The binder covers a patch of strand, loop and helix on a DUF433 domain-containing protein from Xenococcus sp. PCC 7305, where aromatic and aliphatic side chains lie among amides and acids.

The target sequence is: MFSTIKLEDYFDFYSANDIRLKGHRVGIENILDYYLEGYTPEEINGNLPSLSLEEIHATITYYLHNRPQIDTYLADLTEDREQRYQEFYVNPPAIVRKLQAEMARRVTKKR

The binder, a 114-residue nanobody, starts as: QVQLVESGGGLVQAGGSLRLSCAASGSIEGARFLGWYRQAPGKQRELVAAIYFETITRYADSVKGRFTLSRDNAKNTVYLQMNSLKPEDTAVYYCNVYKGGDYWGQGTQVTVSS

Numbering runs sequentially along each chain, not by an antibody scheme, and residues belong to the binder unless marked as the target's. All structures and binding outcomes here are computed estimates, and none has been measured.

In the first binding loop, CDR1, Arg32 and Phe33 meet target Ala16. In CDR2, Tyr52, Ile56 and Arg58 gather around target Phe13, while Phe53 lies against target Ile19 and Gln69. Tyr98 of CDR3 reaches target Ala16, Asn17 and Asp76. Each mutant is built from and compared with the best design so far, called the reference.

## Mutant 1: positions 33 and 52

Valine in place of Phe33 and leucine in place of Tyr52 leave the predicted hold far looser. Phe33 rests on target Ala16, while Tyr52 contacts target Phe13 and hydrogen-bonds to its backbone. With both rings gone, no reliable pose emerges.

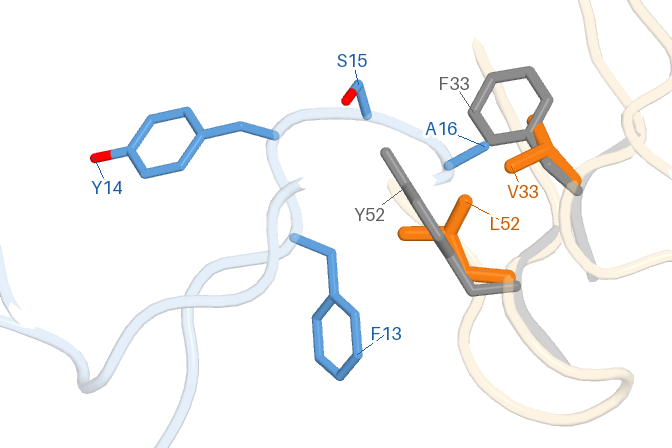
Leu52 and Val33 on the reference pose by target Phe13 and Ala16, with old side chains gray, new ones orange and target residues blue. Dashes in these pictures mark polar contacts in a single prediction; a bond that most other predictions lack is treated as absent in the text.

## Mutant 2: position 31

With asparagine in place of Ala31, one would expect far weaker binding. Ala31 in CDR1 has no steady target contact and the mutant cannot be placed reliably, so contacts offer no explanation.

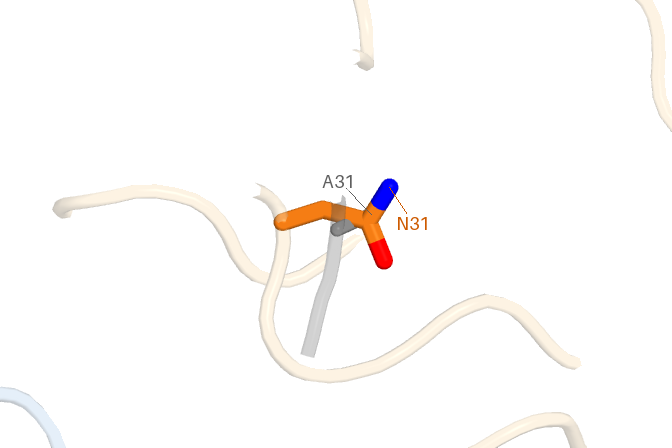
Asparagine in place of Ala31, with no target residue close enough to draw.

## Mutant 3: positions 34, 52 and 58

Consider alanine in place of Leu34, phenylalanine in place of Tyr52 and lysine in place of Arg58: predicted binding is about the same. Phe52 loses the backbone hydrogen bond but adds target Ser15, and both it and Lys58 still touch target Phe13. Position 34 stays off the interface, and the reference stands.

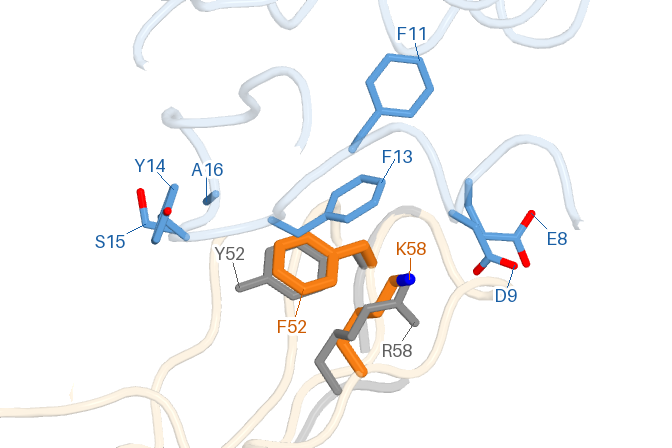
Phe52 and Lys58 near target Glu8, Phe13 and Ser15.

## Mutant 4: position 33

Tyrosine in place of Phe33 loosens the predicted hold. The new pose is uncertain, but a hydroxyl may be awkward to accommodate where the ring meets target Ala16.

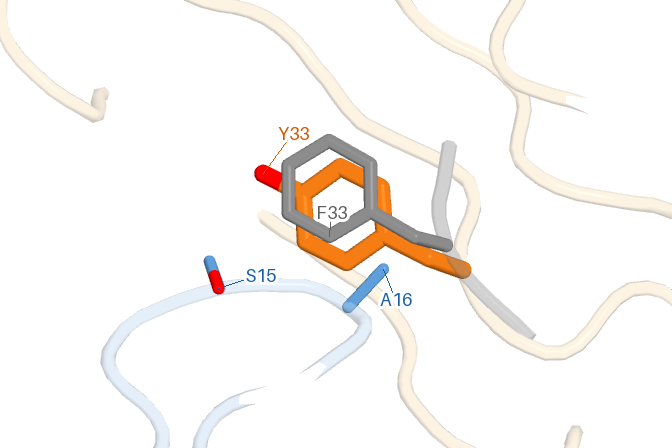
Tyrosine in place of Phe33, beside target Ser15 and Ala16.

## Mutant 5: positions 32 and 53

Valine in place of Arg32, with tyrosine in place of Phe53, is expected to weaken binding greatly. Arg32 forms a salt bridge with target Asp76 and hydrogen bonds with the target's Asn17 and Thr72 backbone. Valine's side chain can make none of these, though with two edits and no dependable pose the loss cannot be apportioned.

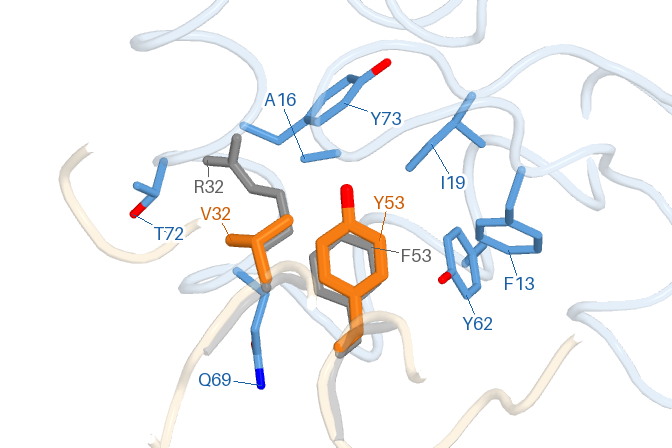
Tyr53 and Val32 on the reference pose, near target Ile19, Gln69 and Tyr73.

## Mutant 6: positions 52 and 56

Take phenylalanine in place of Tyr52 and threonine in place of Ile56: predicted binding is tighter, and this becomes the reference. Thr56 keeps contact with target Glu8 and Phe13, and its hydroxyl allows a hydrogen bond to target Tyr62. Phe52 touches target Phe13 and Ser15.

Elsewhere, Phe53 gains target Tyr62, Ile70 and Tyr73, while Tyr98 loses its hydrogen bond to target Asp76. The new bond and fuller packing plausibly explain the gain, but neither edit is tested alone.

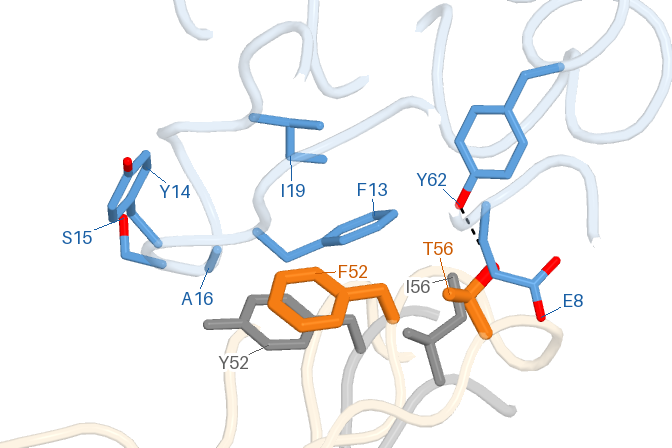
Phe52 and Thr56 among target Glu8, Phe13, Ser15 and Tyr62.

## Mutant 7: positions 33 and 56

Arginine in place of Phe33 and leucine in place of Thr56 leave the modelled grip much looser. No trustworthy pose results. Leucine cannot hydrogen-bond to target Tyr62, and arginine puts a charge where a ring meets target Ser15 and Ala16, so either could contribute.

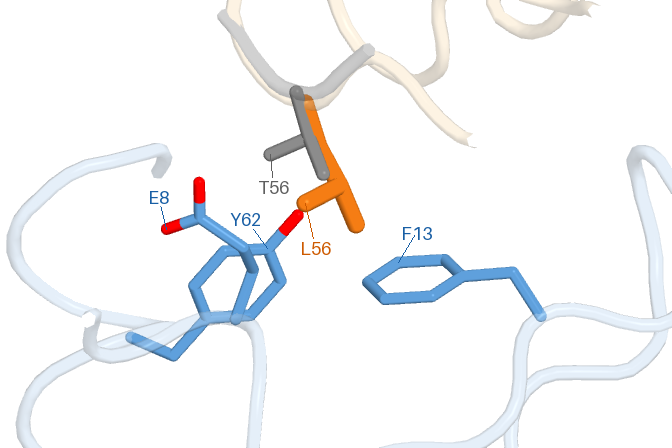
Leu56 on the reference pose, near target Glu8, Phe13 and Tyr62.

## Mutant 8: positions 52 and 98

With glutamine in place of Phe52 and aspartate in place of Tyr98, one would expect much weaker binding. The rings that meet target Phe13 and Ala16 are removed, and the pose is unresolved. Asp98 might also repel target Asp76.

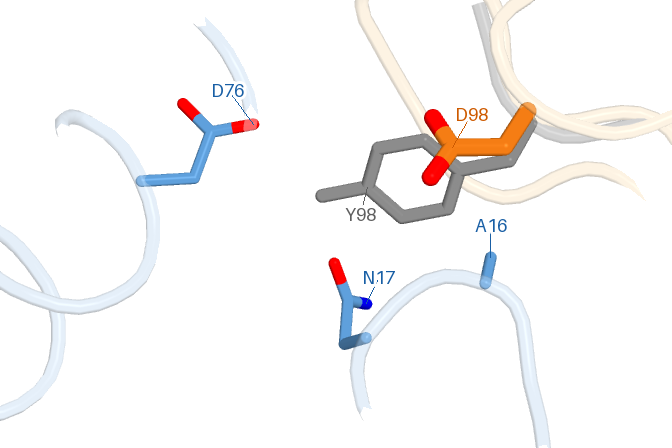
Asp98 on the reference pose, near target Ala16, Asn17 and Asp76.

## Mutant 9: positions 52 and 53

Consider leucine in place of Phe52 and valine in place of Phe53: the prediction is far looser binding, with no settled pose. Both positions stay nonpolar, which suggests that the surface around target Phe13, Ile19 and Tyr73 also calls for size or flatness.

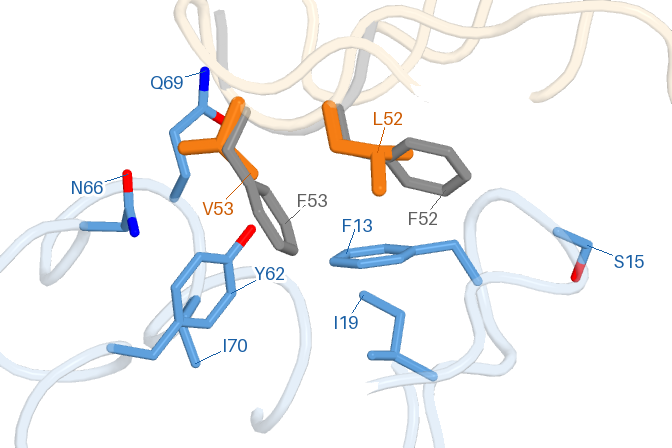
Val53 and Leu52 on the reference pose, near target Phe13, Ile19 and Tyr62.

## Mutant 10: positions 31, 52 and 54

Asparagine in place of Ala31, isoleucine in place of Phe52 and glutamine in place of Glu54 loosen the predicted hold. Positions 31 and 54 only graze target Gln69, before and after. Ile52 keeps target Phe13 but loses target Ser15, a possible cause, although Tyr98 regains its bond to target Asp76.

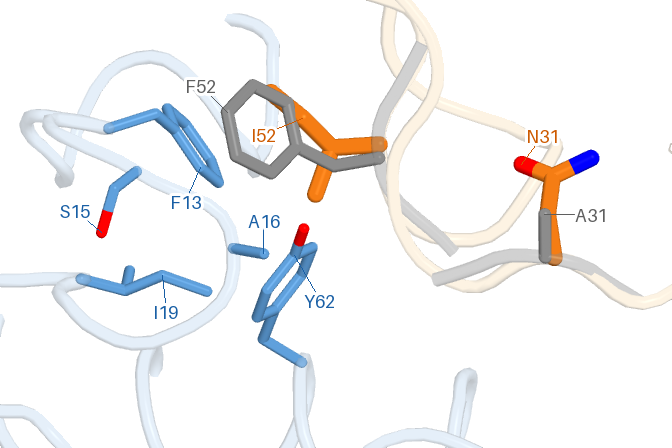
Ile52 and Asn31, shown with target Phe13, Ser15 and Ile19.

## Mutant 11: position 53

Tyrosine in place of Phe53 is expected to make binding far weaker. Phe53 nestles among target Ile19, Tyr62, Gln69, Ile70 and Tyr73. The mutant has no reliable pose, perhaps because this site lacks room or a partner for a hydroxyl.

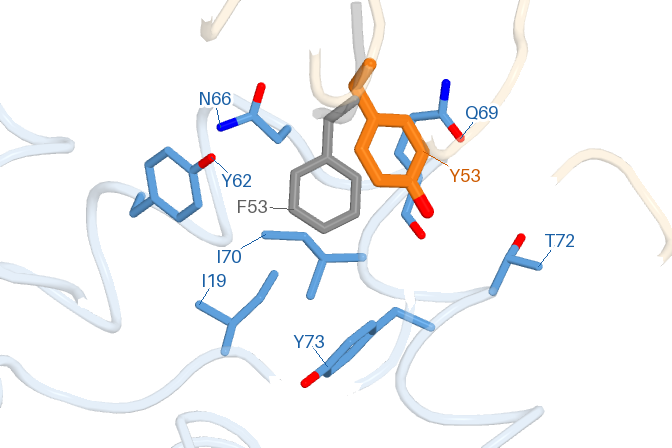
Tyr53 on the reference pose, among target Ile19, Tyr62, Ile70 and Tyr73.

## Mutant 12: positions 33, 53 and 55

Take tyrosine in place of Phe33, tryptophan in place of Phe53 and leucine in place of Thr55: computed binding is far looser, and placement uncertain. Tyr33 is already unfavorable alone, tryptophan may crowd its site, and leucine lacks threonine's hydroxyl where Thr55 hydrogen-bonds to target Asn66.

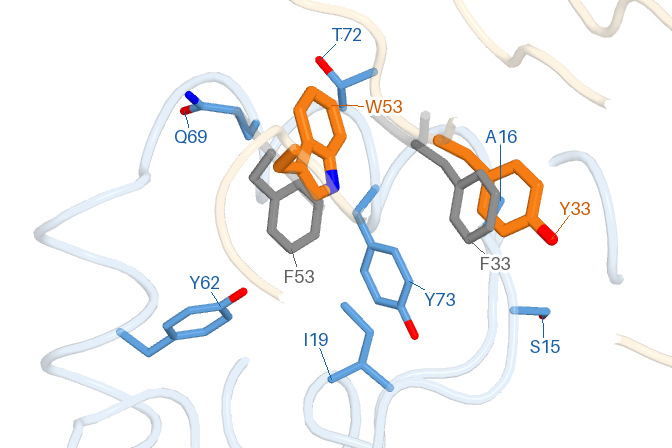
Trp53 and Tyr33 near target Ala16, Ile19 and Tyr73.

## Mutant 13: position 30

Threonine in place of Gly30 leaves the modelled hold looser. The backbone of Gly30 hydrogen-bonds to target Gln69, whereas Thr30 makes no lasting contact. Glycine may allow a bend in CDR1 that branched threonine resists.

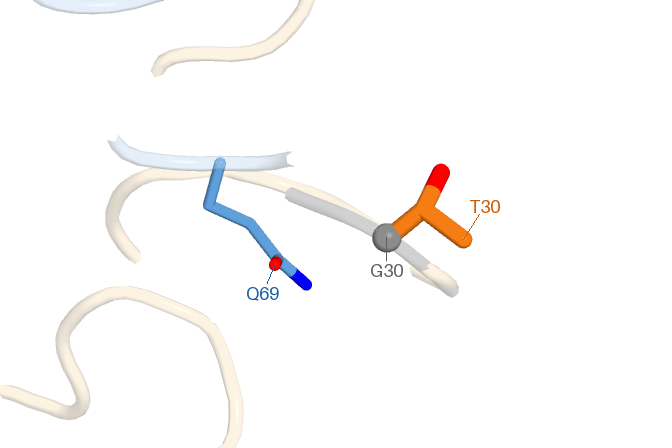
Threonine in place of Gly30, near target Gln69.

## Mutant 14: position 52

With glutamine in place of Phe52, one would expect far weaker binding. No convincing pose remains. A flexible polar amide is probably a poor substitute for a ring lying against target Phe13 and Ser15.

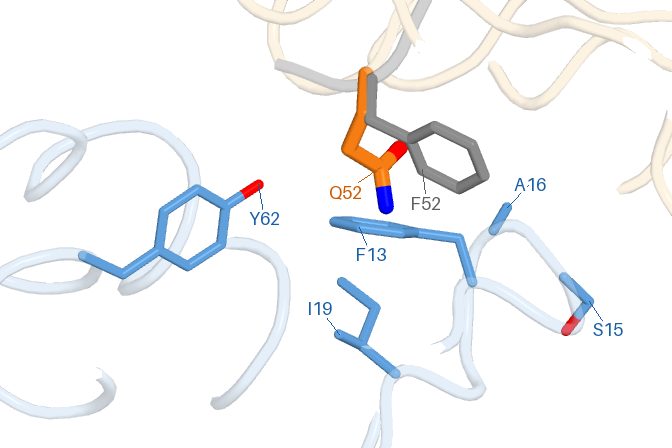
Glutamine in place of Phe52, near target Phe13, Ser15 and Ile19.

## Mutant 15: position 31

Consider asparagine in place of Ala31 on the present reference: predicted binding is tighter, and the edit is kept. Residue 31 still only brushes target Gln69, so the effect may be indirect. Neighboring Arg32 shifts a hydrogen bond from the backbone of target Thr72 to that of target Ala16, and gains packing against target Gln69 and Thr72.

The same edit fares very poorly in mutant 2, before Phe52 and Thr56 are present. An edit's value depends on its background.

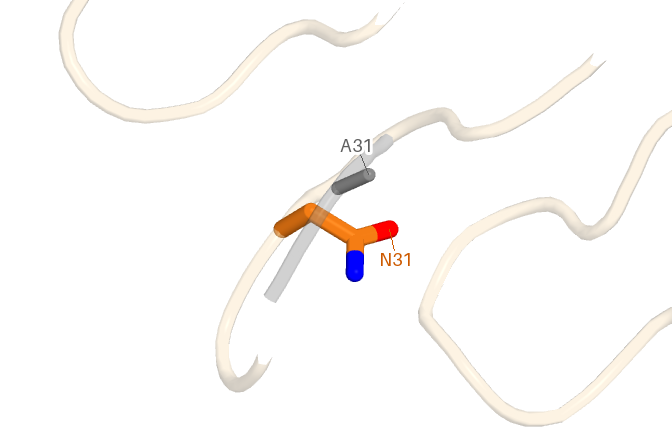
Asparagine in place of Ala31, with no target residue within drawing range.

## Mutant 16: positions 34, 57 and 102

Alanine in place of Leu34, isoleucine in place of Thr57 and glutamate in place of Asp102 tighten the predicted hold, and all three enter the reference. These positions, one in each CDR, make no steady target contact before or after, so the contacts leave the gain unexplained.

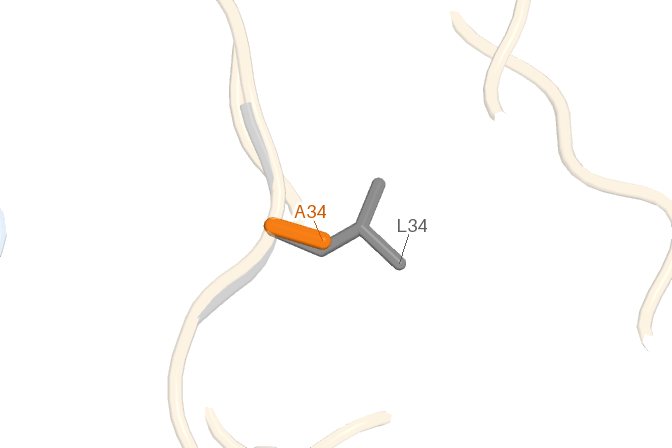
Alanine in place of Leu34, with no target residue near enough to show.

## Mutant 17: position 53

Isoleucine in place of Phe53 is expected to weaken binding. It keeps the ring's other partners but loses target Tyr73, probably for lack of reach. Hydrogen bonds from Thr55 to target Asn66 and from framework Tyr37 to target Ala16 also disappear, and new bonds from Thr56 and Arg58 to target Glu8 apparently do not compensate.

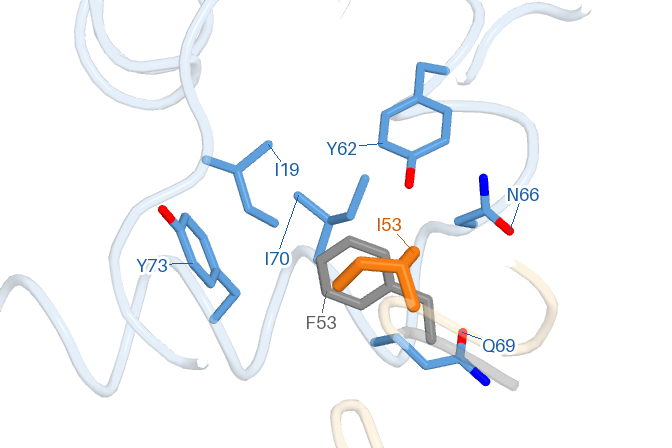
Isoleucine in place of Phe53, among target Ile19, Tyr62, Ile70 and Tyr73.

## What the predictions favor

The best design is mutant 16, predicted to bind far more tightly than the start. It carries Asn31, Ala34, Phe52, Thr56, Ile57 and Glu102.

Its sequence is: QVQLVESGGGLVQAGGSLRLSCAASGSIEGNRFAGWYRQAPGKQRELVAAIFFETTIRYADSVKGRFTLSRDNAKNTVYLQMNSLKPEDTAVYYCNVYKGGEYWGQGTQVTVSS

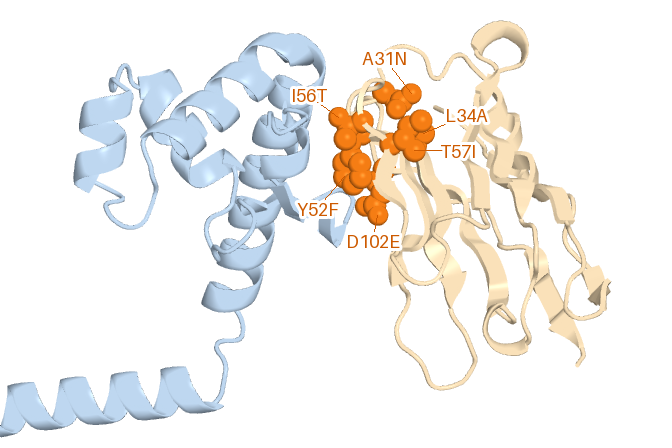
The final complex, with the target pale blue, the binder pale orange and side chains that differ from the start as orange spheres.

The predictions favor an aromatic center: phenylalanine at 53 spanning target Ile19, Tyr62, Ile70 and Tyr73, a ring at 52 against target Phe13, and phenylalanine at 33 on target Ala16. Around it they favor polar partners. Arg32 and Arg58 pair with target Asp76 and Asp9, while Glu54, Thr55, Thr56 and Tyr98 hydrogen-bond to target Gln69, Asn66, Tyr62 and Asn17, respectively. Asparagine at 31 is favored once Phe52 and Thr56 are present.

They disfavor a hydroxyl on the ring at 33 or 53, isoleucine at 53, glutamine at 52 and threonine at 30. Aliphatic side chains at 52 and removal of Arg32 or Tyr98 also look unfavorable, though that evidence comes only from combined edits.